Client: The target is HrtA, a putative hemin import ATP-binding protein: MLTAKNIVKTYGTRQNKTEVLKGIDLKIEAGEFVSIMGASGSGKTTLLNVLSSIDQPSSGEIIIDNQNIEQLSNRQLSEFRKNDLGFIFQEYNLLDTLTVKENILLPMSIRDVSKNETNTLVDTLVKELGIEESVNKYPYQISGGQKQRTSAARAFIHEPKMIFADEPTGALDSKSATDLLQKLRDLQQKNQATIMMVTHDPTAASYSDRIIFLKDGQVYSTLVRGEKKQDMYYREILDTQRVLGGVRHDV

The starting minibinder is: MLIVKKSDVSSSFRYGDVVFLSMKDGTVVVYRQEGDKASNIKLLSKDSVNIPKPVEEYEELEIRR

A model of the two together, with the target as the first chain:
Amino acid sequence: MLTAKNIVKTYGTRQNKTEVLKGIDLKIEAGEFVSIMGASGSGKTTLLNVLSSIDQPSSGEIIIDNQNIEQLSNRQLSEFRKNDLGFIFQEYNLLDTLTVKENILLPMSIRDVSKNETNTLVDTLVKELGIEESVNKYPYQISGGQKQRTSAARAFIHEPKMIFADEPTGALDSKSATDLLQKLRDLQQKNQATIMMVTHDPTAASYSDRIIFLKDGQVYSTLVRGEKKQDMYYREILDTQRVLGGVRHDV
Amino acid sequence: MLIVKKSDVSSSFRYGDVVFLSMKDGTVVVYRQEGDKASNIKLLSKDSVNIPKPVEEYEELEIRR
Repeated sequence: MLTAKNIVKTYGTRQNKTEVLKGIDLKIEAGEFVSIMGASGSGKTTLLNVLSSIDQPSSGEIIIDNQNIEQLSNRQLSEFRKNDLGFIFQEYNLLDTLTVKENILLPMSIRDVSKNETNTLVDTLVKELGIEESVNKYPYQISGGQKQRTSAARAFIHEPKMIFADEPTGALDSKSATDLLQKLRDLQQKNQATIMMVTHDPTAASYSDRIIFLKDGQVYSTLVRGEKKQDMYYREILDTQRVLGGVRHDV
Repeated sequence: MLIVKKSDVSSSFRYGDVVFLSMKDGTVVVYRQEGDKASNIKLLSKDSVNIPKPVEEYEELEIRR
């Protein structure tokens, strides 16, 4: 699904040049749920922005579903993001004058699709994300957990090739975060969706198939769940995170 | 030209280079932001969000203070 080859990202000018990504190679298979982890300043958010085409790499190649996105014009890239990518942000970014259902439909509102097809998709997503009773409510009438599940539904509604999630549980309490992650995992498995999630939370990462650990703009290691029970996987994630971040980064 | 007063905007959402503005009157303005220029400018009624067809399309957008 996604292949990144020697991704470099540098900010600043010759006097204050900062290399945030220092040559990253990675591959994400179709239907895979992958987490990117690292300490603050490791480059994980920068990597998500570059791989999702929100930002441009300084060098390297990015291929999504056999399309080299570096070959697209700015207009073609805008269409690609709109049609083929889904995004879940830490901020809910819901429009306050729209209901839950209307917020979910925003990506479809700029496409030519049938009313029956659209209604079927919405009904399925709201049920799977446990927000079907909130569909006619406004953002001020629902919890933060329900807001983020609404944002997740919005990311899935247009059936993207790949979904990028940036700290999707970062604003949620522990119970709401666990609920979102379980529903997101179930939805991903049912639809065979491809997800890349950036997180610093080992609990969140324990819901993914594989974790890529970043340190100082480079891939440090990879951890695969395989046949492990989630609690064993979580313990291995935590151990790796402690090694990478040292004592202060983990506290 | 579609003219939008900032005081009439209730909330906004950016999706890559596409911007959605929810207006206090219940309409939604959708456009693509390219630097300082806007393109693909559409005005949607609240009902048009469920039936994804624009109410009106515009060549230019001006956001006023």

Where do they meet?

Consultant: On a largely helical target surface. Leu95, Leu98, Leu105, Leu106 and Ile110 offer hydrophobic patches, the Asp96–Thr97 loop offers hydrogen bonds, and Arg75, Arg81, Glu102 and Lys115 supply charge. Every structure and outcome here is computed and would need experimental confirmation. Each step modifies the baseline, the best design so far.

Client: Do F13S, F20L and K42E together improve binding, or are they a liability?

Consultant: A predicted liability. The binder adopts another pose, with Ser13 bonding to the target's Ser109 backbone and Glu42 to Thr97. It gives up Phe13's contacts with Asn93, Leu95 and Arg154, while Leu20 trades Ile110 for Ser109. Losing aromatic bulk may matter, but no substitution is isolated.

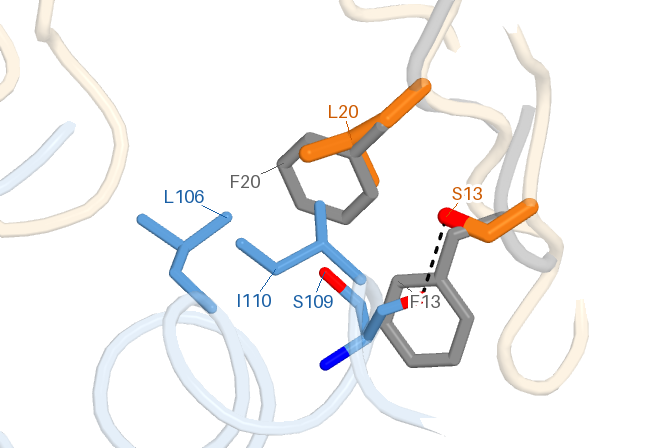
F13S and F20L near target Leu106, Ser109 and Ile110, with old side chains gray, new ones orange and target residues blue. Each close-up shows one of several predicted models, with close polar atoms joined by dashes; the text counts only contacts that most of the models share.

Client: Is F13W an upgrade over the baseline?

Consultant: No, a sideways move in the prediction. The pose shifts, and the larger ring holds none of Phe13's contacts steadily. The contacts don't explain why that costs so little.

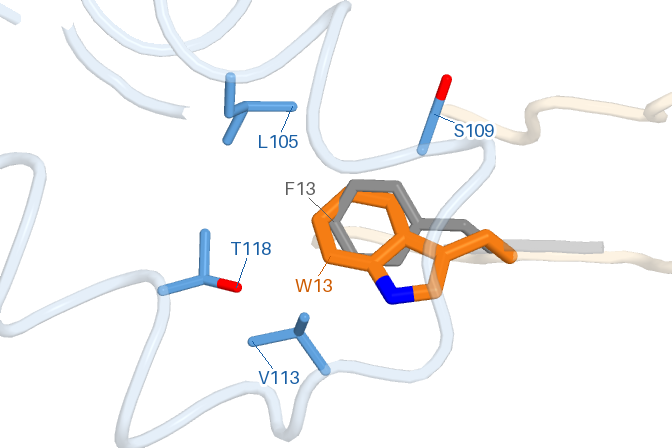
F13W, old and new binders overlaid, near target Leu105, Ser109 and Val113.

Client: True or false: with D17H, the binder no longer binds as well.

Consultant: True, it is predicted to bind less well. The binder's loop residue Asp17 hydrogen-bonds to target Ser78 and forms a salt bridge with Arg81. Histidine, bulkier and without the negative charge, keeps neither, and the pose changes.

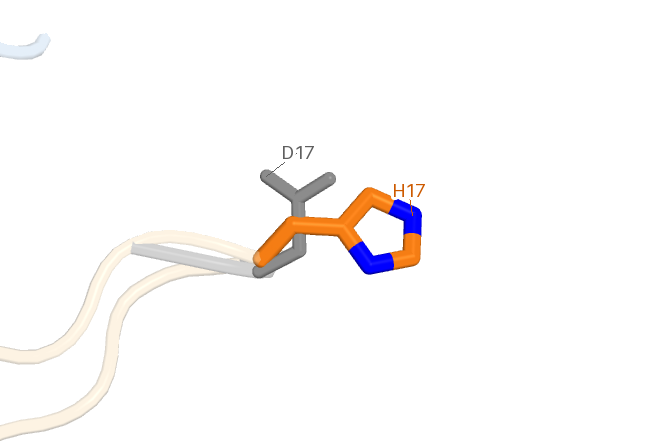
D17H, with no target residue near enough to draw.

Client: Is the Y15K, R32Q, N50S variant a weaker or stronger partner?

Consultant: Much weaker, the prediction suggests, with no reliable placement. The binder's Tyr15 normally touches target Phe87 and bonds to the Leu85 backbone, Arg32 bonds to Asn74 and Ser78, and Asn50 is peripheral. Lysine would poorly mimic that ring, though blame cannot be assigned.

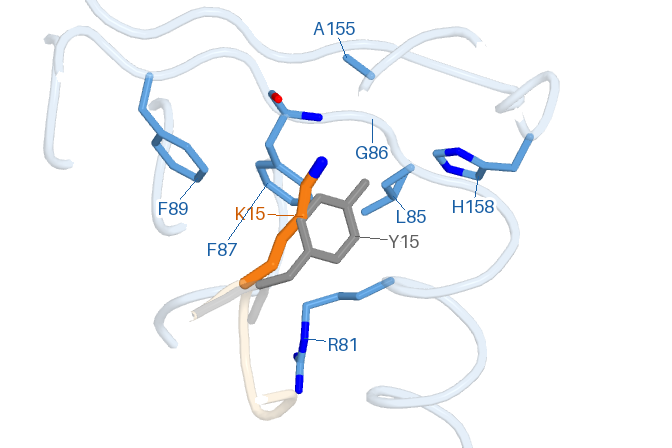
Y15K, laid onto the earlier pose, near target Arg81, Leu85 and Phe87.

Client: Does S11G help or harm binding?

Consultant: It is expected to harm it. Ser11, on the binder's second strand, hydrogen-bonds to target Asp96 and its backbone and rests against Leu95. Glycine only grazes Leu95, and binder Phe13 and Ser22 lose some packing too. The missing hydroxyl and added flexibility probably both contribute.

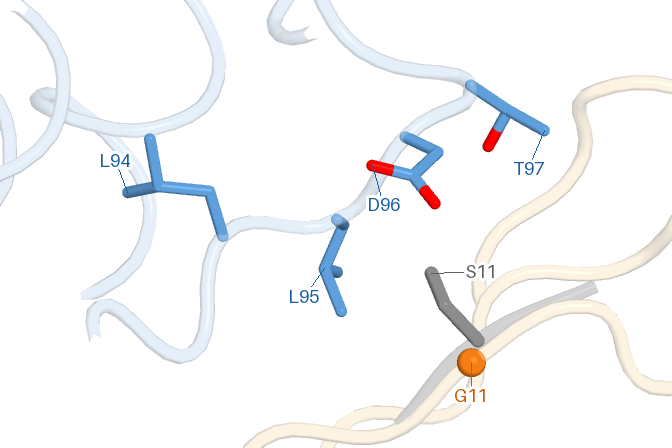
S11G beside target Leu95, Asp96 and Thr97.

Client: Is S12M an upgrade?

Consultant: No, computed binding is about level. Serine and methionine both merely brush target Leu95. Neighboring side chains on a strand point opposite ways, so this one probably faces away.

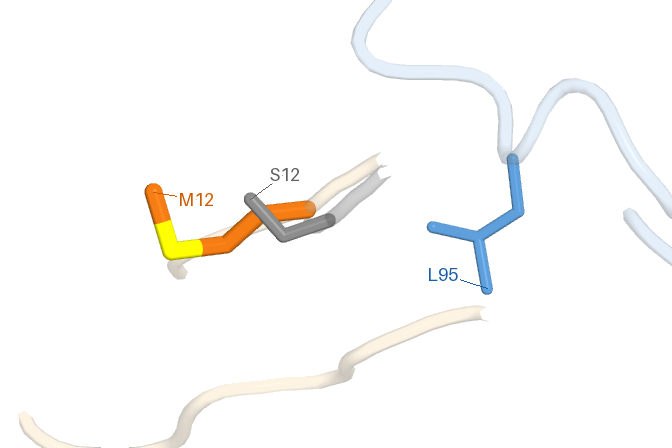
S12M near target Leu95.

Client: True or false: Y15D, L44A and N50S leave the binder worse off.

Consultant: True, far worse in the prediction, which finds no dependable pose. The binder's Leu44 and Asn50 barely reach the target, so replacing Tyr15's ring with a short acid beside target Phe87 is the main suspect. However, N50S accompanies both Tyr15 substitutions.

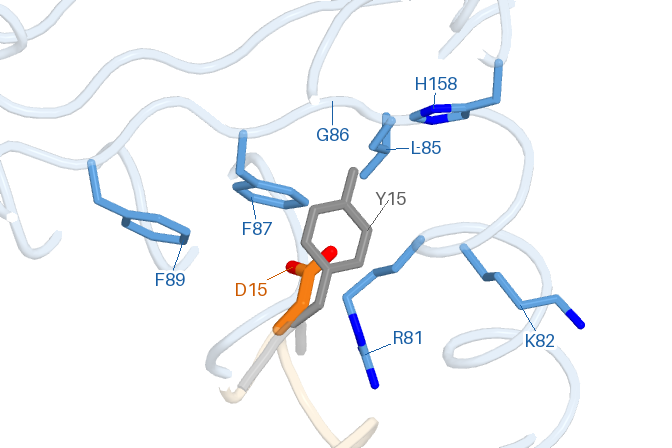
Y15D near target Arg81, Leu85 and Phe87.

Client: Is the R32W variant weaker or stronger?

Consultant: Apparently neither, as modelled. On the binder's fourth strand, tryptophan loses the bond to target Asn74 but keeps one to Ser78, leans on Lys82 and Ile110, and removes a positive charge near Arg75. These effects plausibly cancel.

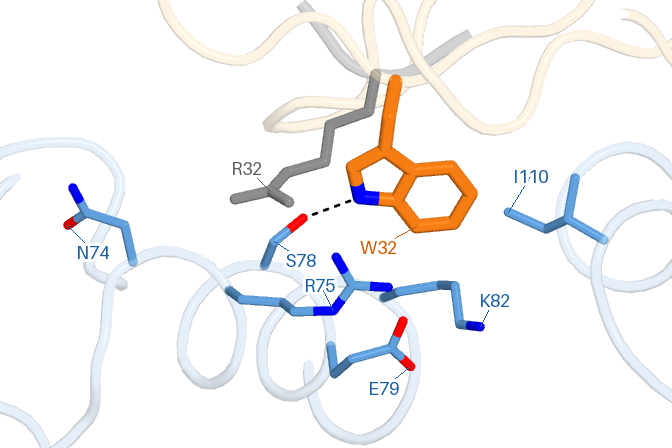
R32W among target Arg75, Ser78, Lys82 and Ile110.

Client: Are V18I, F20L and V30T an improvement or a liability?

Consultant: A large predicted liability, leaving the placement uncertain. The binder's Phe20 covers target Leu106 and Ile110, whereas Val18 and Val30 hardly touch the target. A smaller side chain may underfill that patch, or the valine substitutions may disturb the binder's sheet.

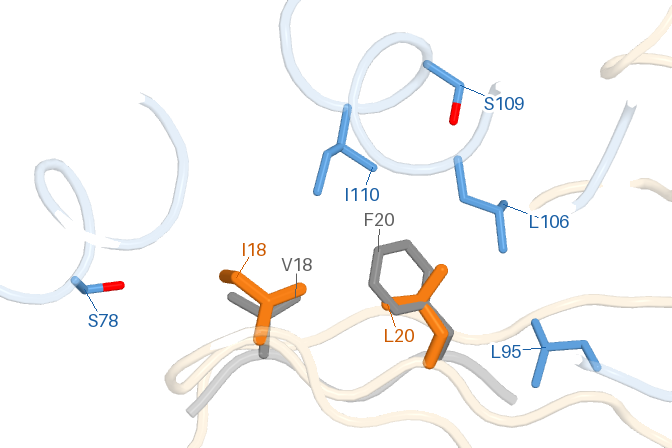
F20L and V18I near target Ser78, Leu106 and Ile110.

Client: Is S22L an upgrade?

Consultant: No, a predicted downgrade. Ser22, on the binder's third strand, fits against target Leu95 and bonds to Asp96 and Thr97. Leucine ends up against Ile110 in a different pose, suggesting the original space is too tight.

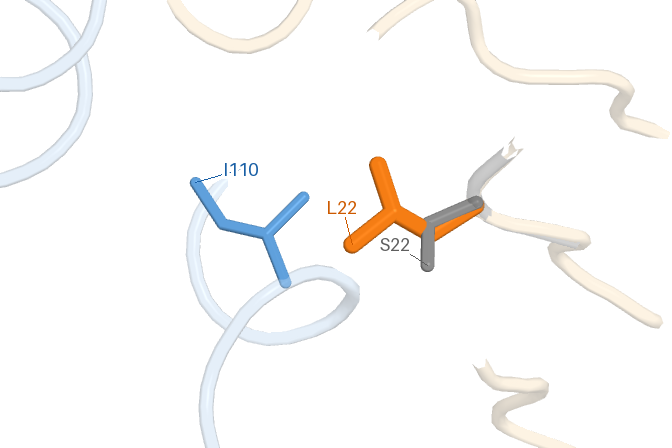
S22L, old and new binders overlaid, near target Ile110.

Client: True or false: F13L, D17G and N50T weaken binding.

Consultant: False, it is predicted to bind about as well. The binder's Leu13 preserves Phe13's contacts, Thr50 meets target Leu105, and Tyr15 gains Phe89 and Pro107. Binder positions 17 and 46 lose their salt bridges, so Asp17's is dispensable in this combination. The starting design remains the baseline.

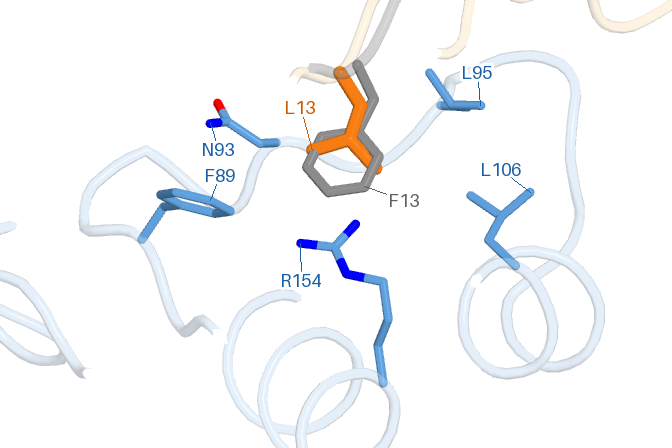
F13L against target Asn93, Leu95 and Arg154.

Client: Is the N40D variant weaker or stronger?

Consultant: Stronger, the prediction indicates. The binder's loop residue Asn40 only skims target Arg75, but the similarly sized, negative aspartate forms a salt bridge with it, the likely source of the gain. Binder Tyr15 also reaches Phe89 while losing its Leu85 bond, and Phe20 reaches Leu95. N40D joins the baseline.

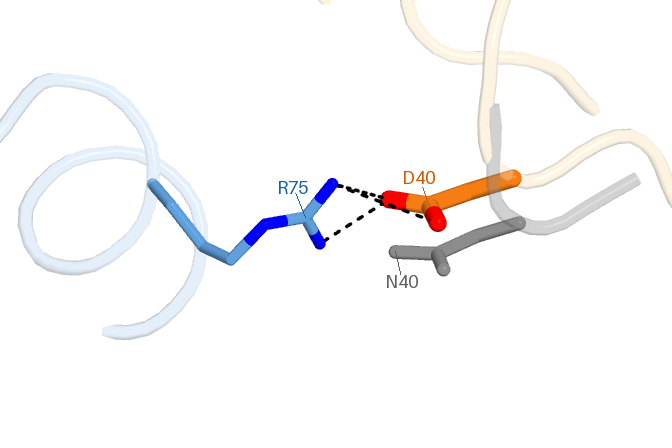
N40D beside target Arg75.

Client: Do S11F, F20V and S22V improve binding or impair it?

Consultant: They severely impair predicted binding, and no convincing pose emerges. The binder loses two serine hydroxyls facing the target's Asp96–Thr97 loop, plus the ring over Leu95, Leu106 and Ile110. Crowding and lost packing could both contribute.

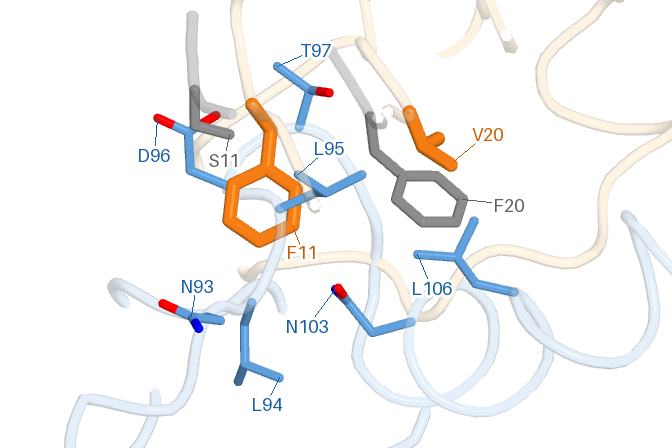
F20V and S11F, laid onto the earlier pose, near target Leu95, Asp96 and Leu106.

Client: Are F13W, K46R and V49E an upgrade?

Consultant: Yes, a predicted upgrade, and all three are kept. The binder's Trp13 now lies against target Asn93, Leu106, Pro107 and Arg154. Arg46 preserves lysine's salt bridge to Glu102, though not its Tyr138 bond. Glu49 reaches Lys115, where valine had no steady partner, and Tyr15 bonds to Leu85 and His158. F13W alone was neutral earlier, so the credit stays with the combination.

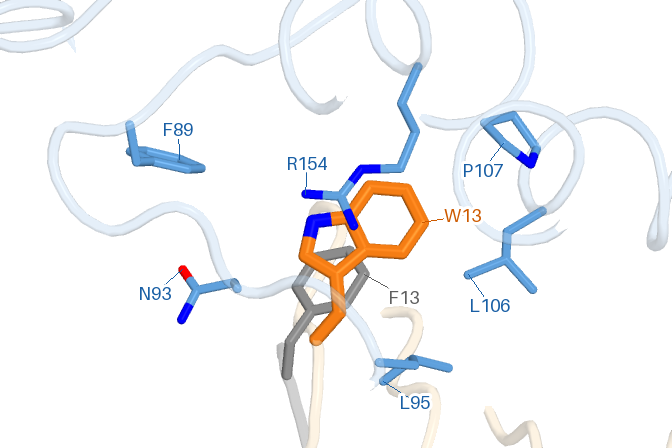
F13W among target Asn93, Leu106, Pro107 and Arg154.

Client: True or false: with S22A, E49D and P54I, the binder falls behind the baseline.

Consultant: False, its computed binding holds level. The binder's Ala22 loses serine's bond to target Thr97 but still touches Leu95, Asp49 forms a salt bridge with Lys115, and Ile54 stays peripheral. Small size may matter more at 22 than the hydroxyl. The baseline stands.

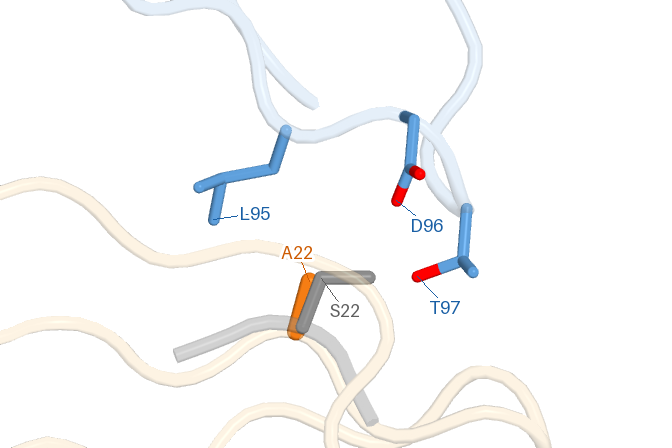
S22A beside target Leu95, Asp96 and Thr97.

Client: Is the S12K, R14V, E57D variant weaker or stronger?

Consultant: Neither, by prediction, so it isn't kept. Binder position 12 still only brushes target Leu95, and 14 and 57 have no lasting target contact before or after.

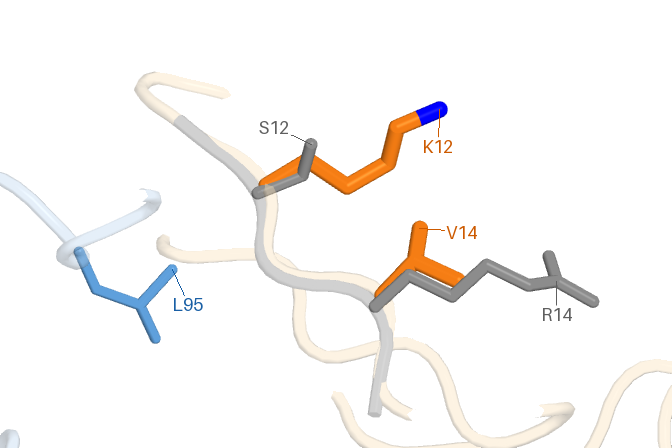
S12K and R14V near target Leu95.

Client: Does I51F improve binding, or is it a liability?

Consultant: It improves predicted binding and is kept. The binder's loop residue Ile51 touches target Leu105, while phenylalanine spans both Leu105 and Glu102, probably covering that helix more fully. Binder Leu44 also settles against Ser109, and Arg46 trades its Thr97 backbone bond for a bond to Tyr138.

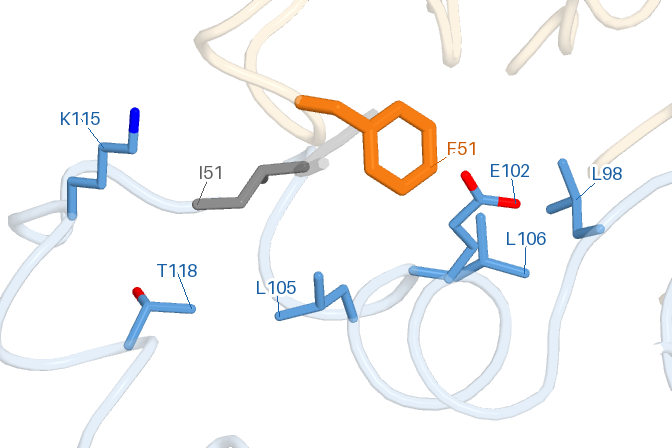
I51F near target Glu102, Leu105 and Leu106.

Client: Which design comes out best overall?

Consultant: The one carrying F13W, N40D, K46R, V49E and I51F, with a confidently modelled interface and far better predicted binding than the start: MLIVKKSDVSSSWRYGDVVFLSMKDGTVVVYRQEGDKASDIKLLSRDSENFPKPVEEYEELEIRR

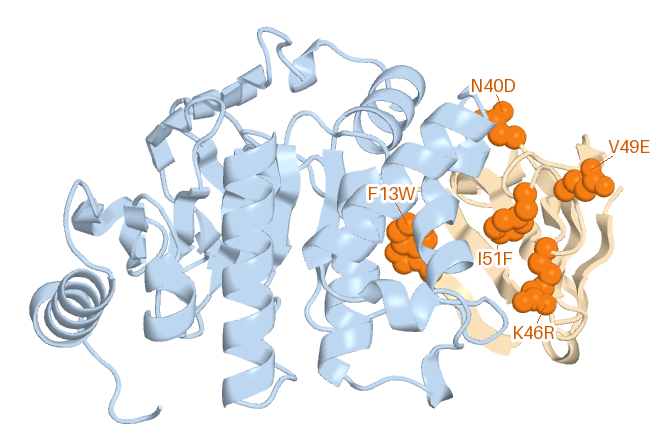
The final complex, target pale blue and binder pale orange, with substituted side chains as orange spheres.

Client: What does this target want from a binder?

Consultant: The predictions favor a hydrophobic center with complementary charges around it. Binder position 13 suits a sizable hydrophobic side chain near target Asn93 and Arg154, and 51 an aromatic over Leu105. They also favor retaining Tyr15 against Phe87 and Phe20 against Leu106, although those are only changed alongside other residues. Beside the target's Asp96–Thr97 loop, they favor serine at 11 and a small residue at 22, with Ser10 adding a hydrogen bond.

Around the edges, the best design has acids at binder positions 40, 17 and 49 facing target Arg75, Arg81 and Lys115, and a base at 46 facing Glu102. Only the gain at 40 is isolated. Position 32 accepts arginine or tryptophan, and 12 appears tolerant. The predictions argue against glycine at 11, histidine at 17, bulk at 22, and combinations that strip the rings from 15 or 20.